# Side-chain requirements for a minibinder against a UspA domain protein

An exposed β-strand poses a double chemical problem: its backbone needs hydrogen-bond partners in the proper register, while the nonpolar side chains around it need a complementary surface to shield them from water. The site considered here, on a UspA domain protein from Betaproteobacteria, combines such a strand with neighbouring helices and loops that carry positive charge.

Target sequence: MYKHLFVPVDGSELSQRAMDGSIALALQLGARITGFVAEPDLPLSAVSGNVSTFTSRVEAHDARTEAHAYALLGQFEERARTAGVEFSGKHLRTPAVDQAIADAAEESGADMIVMVTHARGTLGELVFGSHTKTLISRTKLPLLVLH

Starting sequence of the 65-residue minibinder: LIEELIAEMREIAGDNATFEPNPDTLEIIILSPDGHDPDNNITVIWKRERAAFAIPFLRQYYANQ

In the starting design, the binder's third strand pairs with the backbone of target Leu143 and Val145, and its second helix lies against target Tyr2, Leu25, Gln28 and Leu29. All structures are computer models, and the effects on binding are predicted from them rather than measured. Each candidate is made from the running best, initially the starting design, and compared with it.

## The second helix and the paired strand

Candidate 1 combines I42L, R50T, F53Y and F57M and is a much poorer predicted binder. Binder Phe57 spans target Tyr2, Leu29 and Met112, whereas Met57 reaches only Tyr2. On the binder's strand, Leu42 keeps target Leu144 but loses Leu146, and in the following loop Thr50 only grazes target Lys140. The hydrogen bond from binder Trp46 to target Tyr2 also disappears. Reduced nonpolar packing is a plausible cause, although no edit is isolated.

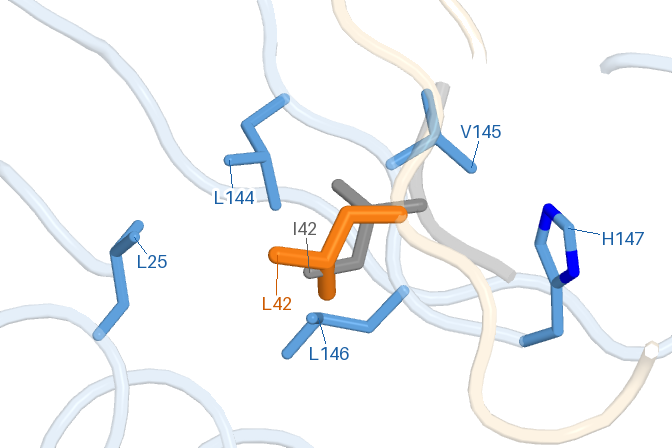
The I42L edit, with the old side chain in gray, the new one in orange and target residues, including Leu144 and Leu146, in blue. Only one of the repeated predictions is pictured each time, with dashes for its possible hydrogen bonds; some don't hold up in repeat predictions, and the text doesn't count them.

With E27R, F53L, F57T and Y61N, candidate 2 comes out far behind in the prediction. It has no reliable placement on the target, so its new contacts are unknown. In the running best, binder Phe57 and Tyr61 together cover target Tyr2, Leu25, Leu29 and Met112, a largely nonpolar surface that small polar side chains probably cannot shield.

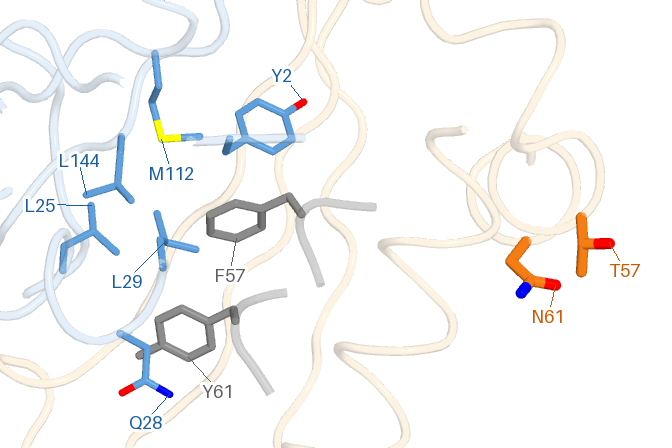
Y61N and F57T, with the candidate laid onto the earlier design's pose, beside target Tyr2, Leu25, Gln28, Leu29 and Met112.

Candidate 3 carries V44M, I45M, W46F and R50Q, and the modelled interaction gets much weaker. Binder Met44 still rests on target Leu144. Binder Met45 retains target Phe128 but loses both the contact with Ile136 and the backbone pairing with Leu143, perhaps because methionine supports a strand less well than β-branched isoleucine. Binder Phe46 has no polar side-chain group with which to keep the hydrogen bond to target Tyr2. Any of these losses may contribute.

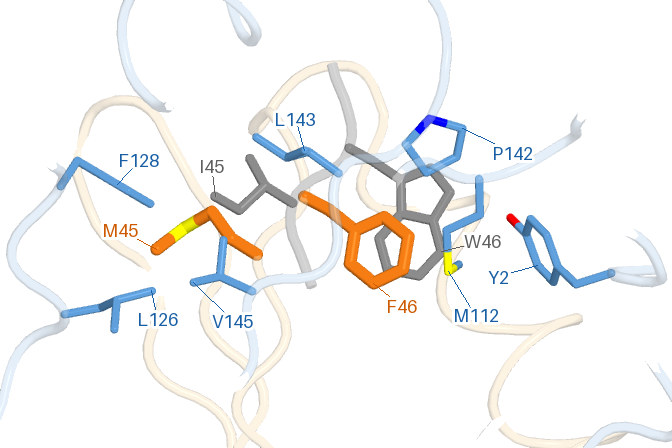
I45M and W46F among target Tyr2, Phe128, Pro142 and Leu143.

The edits I45M, A54W, F57M and Q60W make candidate 4 a far poorer predicted binder. Its bound arrangement is too uncertain to interpret. Besides replacing Ile45 and Phe57, it removes binder Gln60, which hydrogen-bonds to the backbone of target Tyr2 and Leu29. The bulky tryptophans may also crowd the face of the binder's helix.

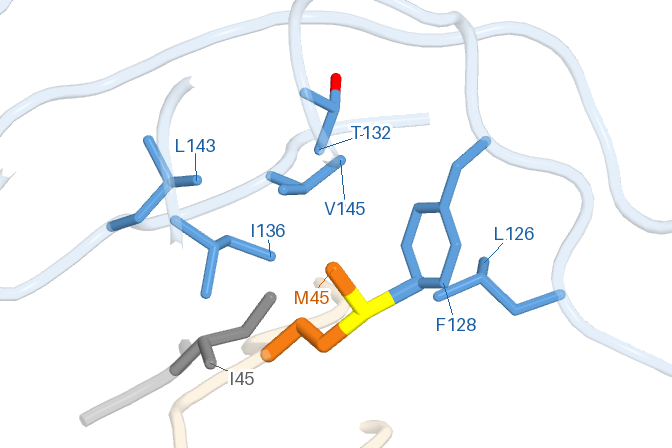
I45M near target Phe128, Ile136 and Leu143.

## The loop before the paired strand

Candidate 5 contains only P38T, and predicted binding is essentially unchanged. The backbone of binder Pro38 hydrogen-bonds to target His147, while Thr38 merely brushes that residue. This loop contact appears to contribute little, and the edit is not carried forward.

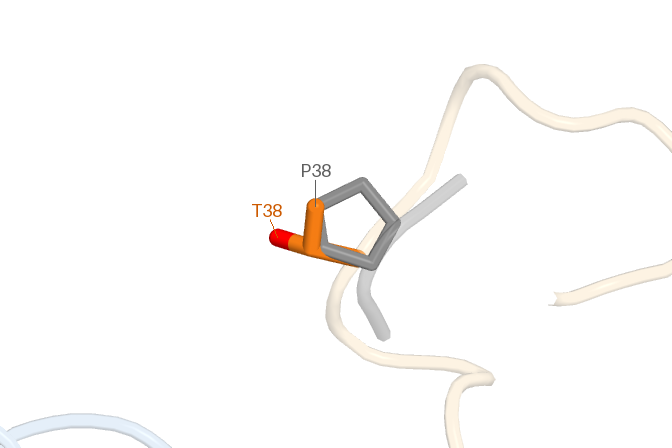
P38T, with no target residue close enough to be drawn.

D39G, in candidate 6, comes out level in the prediction. Binder Asp39 forms a salt bridge with target Arg120, and glycine leaves only marginal contact with Arg120 and His147. Ion pairs in loops often compete with water and yield little net benefit, which may be the case here. The starting design remains the running best.

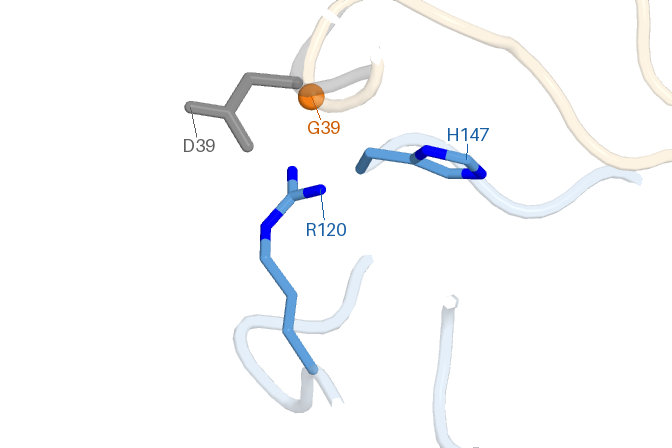
D39G beside target Arg120 and His147.

## The two faces of the paired strand

In candidate 7, I45F, R50Q, F53I and Q60W make the modelled interaction much weaker. No dependable binding geometry emerges. Phenylalanine may fit poorly where binder Ile45 sits against target Phe128 and Ile136, and tryptophan may fail to replace the hydrogen bonds of binder Gln60, but these effects cannot be separated.

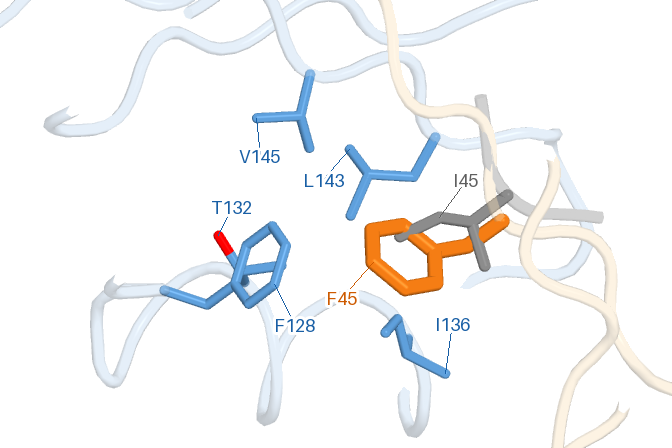
I45F with target Phe128, Thr132, Ile136 and Leu143.

Candidate 8 carries W46Y alone and is a better predicted binder. Like tryptophan, binder Tyr46 hydrogen-bonds to target Tyr2 and lies against Pro142, but it also packs against Tyr2. A smaller ring that retains a polar group seems to suit this spot, consistent with the loss of the hydrogen bond by phenylalanine in candidate 3. This candidate becomes the running best.

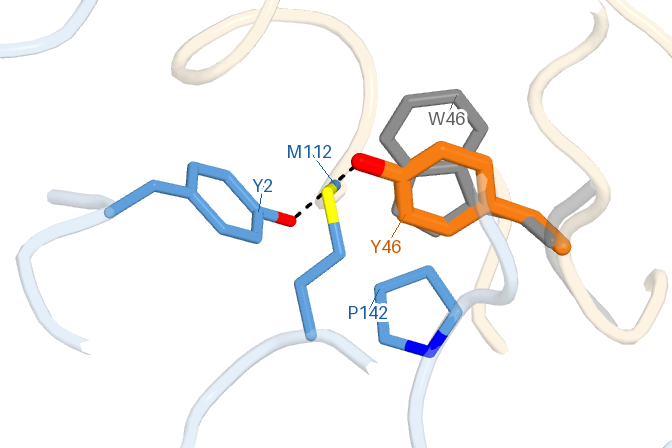
W46Y next to target Tyr2, Met112 and Pro142.

Adding I42V, K47A, Q60A and N64F puts candidate 9 behind in the prediction. The shorter binder Val42 touches target Leu144 but no longer Leu146. Binder Ala47 gives up lysine's hydrogen bond to the backbone of target Ile136 and its packing against Lys140. Binder Ala60 likewise loses glutamine's hydrogen bonds and packing at target Tyr2 and Leu29, and binder Phe64 finds no lasting contact in compensation. The combined losses probably account for the result, and none of these edits is kept.

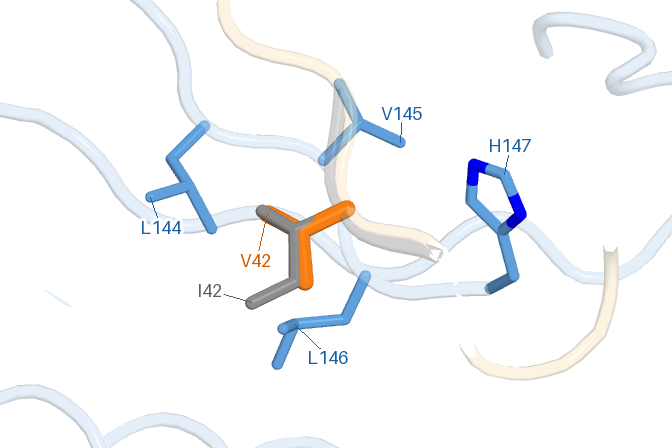
I42V alongside target Leu144, Val145, Leu146 and His147.

Candidate 10 introduces E27I, N41D, T43I and F53D, and the modelled interaction gets stronger. Binder Asn41 hardly engages the target, whereas Asp41 forms a salt bridge with target Arg120. Binder Ile43 loses threonine's hydrogen bond to target His147 but preserves the pairing with Val145 and the packing against Leu126 and Phe128. On the binder's second strand, Ile27 replaces a charged group against target Phe128. Binder Asp53 maintains the hydrogen bond to target Tyr2 through its backbone.

A more nonpolar cover for target Phe128 and the new ion pair are both plausible contributors, though neither is tested alone. All four edits join W46Y in the running best.

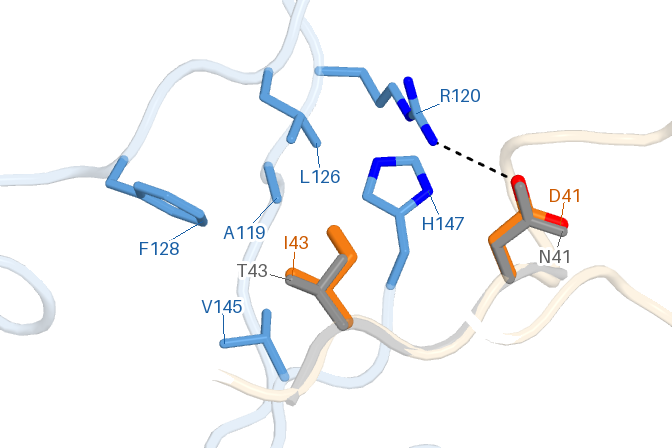
T43I and N41D with target Arg120, Leu126, Phe128, Val145 and His147.

For candidate 11, I42R leaves the modelled interaction about as strong as before. Binder Arg42 still lies across target Leu144 and Leu146, presumably through its aliphatic stem, and adds a hydrogen bond to target Gln28. Binder Phe57 meanwhile loses contact with target Leu144, which may offset the gain. The running best keeps Ile42.

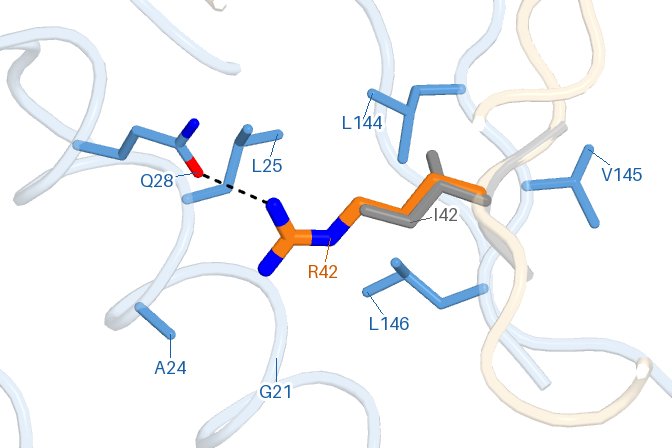
I42R near target Gln28, Leu144 and Leu146.

Candidate 12, bearing E20K, T25S, V44G and I45K, is a much poorer predicted binder. Binder positions 20 and 25 have little contact to lose, but Gly44 gives up valine's packing against target Leu144. Binder Lys45 stays paired with target Leu143 and in contact with Ile136, yet loses Phe128, and neighbouring binder Tyr46 disengages from target Tyr2. A flexible glycine and a charge in nonpolar surroundings probably unsettle this stretch of strand.

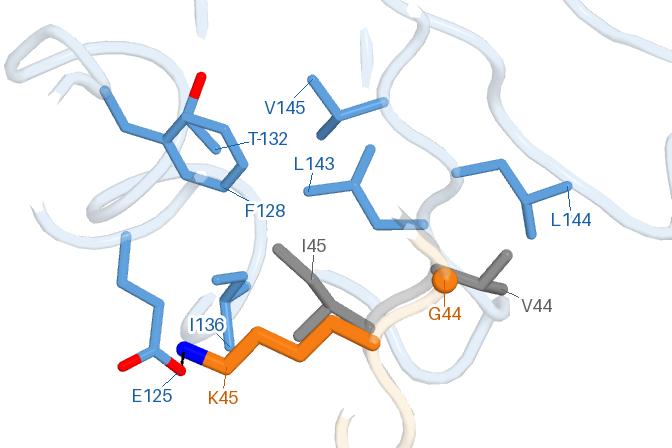
I45K and V44G among target Phe128, Ile136, Leu143 and Leu144.

The combination of E20K, P38E, I42V and I43K in candidate 13 comes out far behind in the prediction. Binder Lys43 remains paired with target Val145 and hydrogen-bonds to His147, but it no longer covers Leu126 and Phe128. Binder Val42 retains both target Leu144 and Leu146 this time, and binder positions 20 and 38 stay peripheral. The lost packing at position 43 is therefore the likeliest cause, despite new contacts elsewhere with target Phe128 and Ile136.

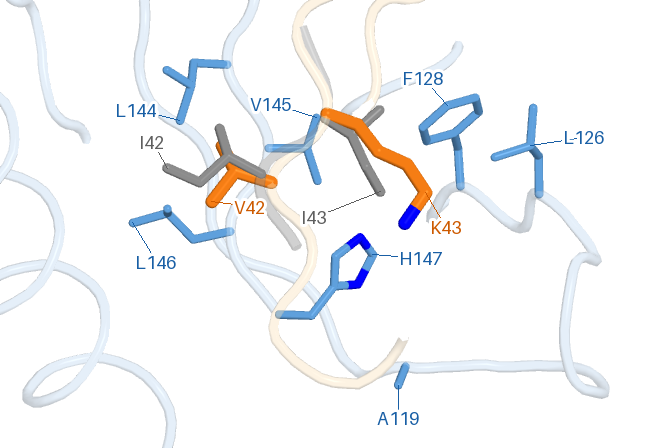
I43K and I42V with target Leu126, Phe128, Leu144, Leu146 and His147.

## The strand end and flanking loops

Candidate 14 has the single edit R50H and is neither a better nor a poorer predicted binder. Binder Arg50 packs against target Lys140 despite their like charges, while His50 scarcely reaches it. Relief of repulsion may balance the lost packing. The hydrogen bond from binder Lys47 also moves from the backbone of target Ile136 to that of Thr139. The edit is not retained.

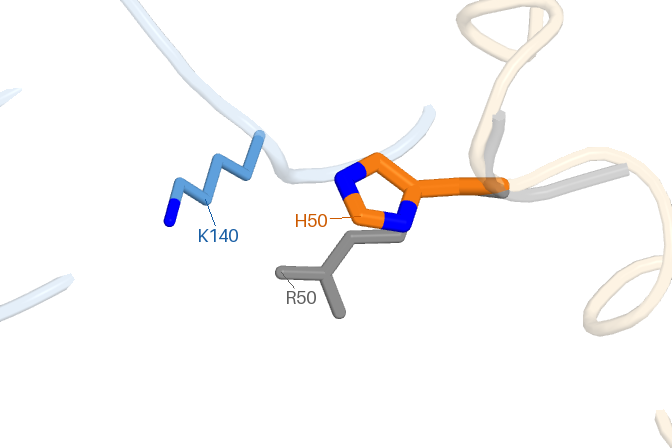
R50H beside target Lys140.

With I29Q, K47H, D53V and F57S in candidate 15, the modelled interaction gets far weaker. The binder cannot be positioned with confidence, so only the former contacts offer an explanation. Serine removes the binder Phe57 ring that bridges target Tyr2, Leu29, Met112 and Leu144, and histidine may lack the reach of binder Lys47 toward the backbone of target Ile136.

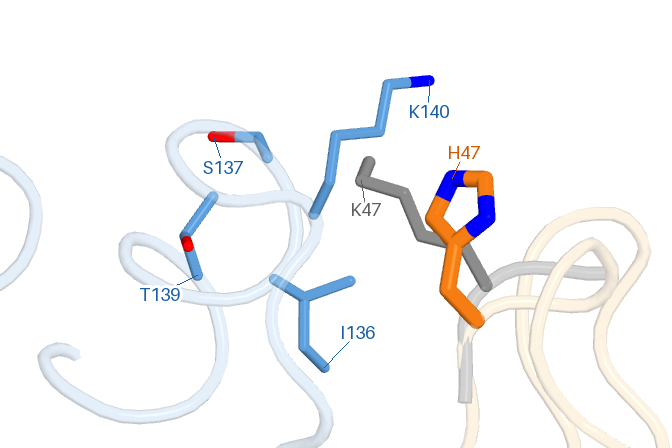
K47H near target Ile136, Ser137, Thr139 and Lys140.

H36K, in candidate 16, makes no appreciable difference to predicted binding. Neither histidine nor lysine at this binder loop position keeps contact with the target, and the running best is unchanged.

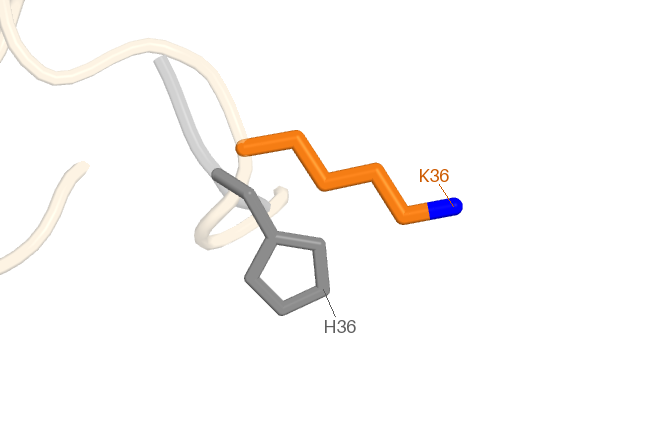
H36K, with no target residue near enough to appear.

## The assembled interface

The best design overall is candidate 10, which differs from the start by E27I, N41D, T43I, W46Y and F53D. It is a better predicted binder than the starting design, and its interface is modelled with confidence.

Final sequence: LIEELIAEMREIAGDNATFEPNPDTLIIIILSPDGHDPDNDIIVIYKRERAADAIPFLRQYYANQ

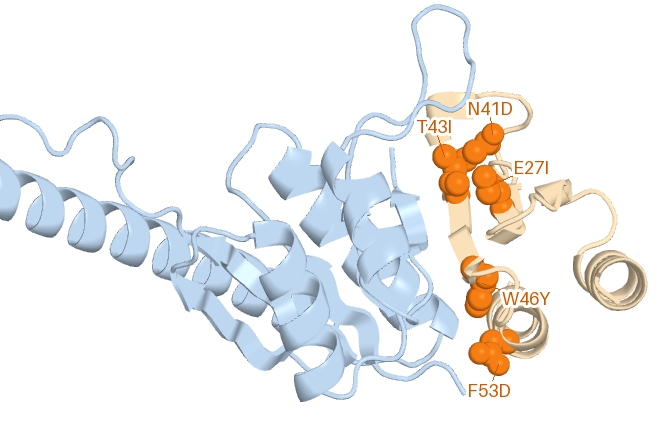
The whole final complex, with the target in pale blue, the binder in pale orange and the side chains that differ from the start as orange spheres.

The predictions favor a binder strand that pairs with target Leu143 and Val145 and presents nonpolar, β-branched side chains on both faces. Binder Ile43 and Ile45, assisted by Ile27, cover target Leu126, Phe128 and Ile136. On the opposite face, binder positions 42 and 44 cover target Leu144 and Leu146, with arginine tolerated at 42. Tyrosine at binder position 46, which both packs against and hydrogen-bonds to target Tyr2, is the only predicted gain traced to a single edit.

Around the strand, the favored designs keep aromatic binder residues at 57 and 61 over the patch around target Leu29, along with binder Lys47 and Gln60 as hydrogen-bond partners for the target backbone. The best also places binder Asp41 beside target Arg120. The single edits tried at binder loop positions 36, 38, 39 and 50 change little. Although the evidence comes from combined edits, the predictions argue against lysine at binder positions 43 or 45, glycine at 44, methionine or phenylalanine at 45, tryptophan or alanine at 60, and removal of the aromatic rings at 57 and 61.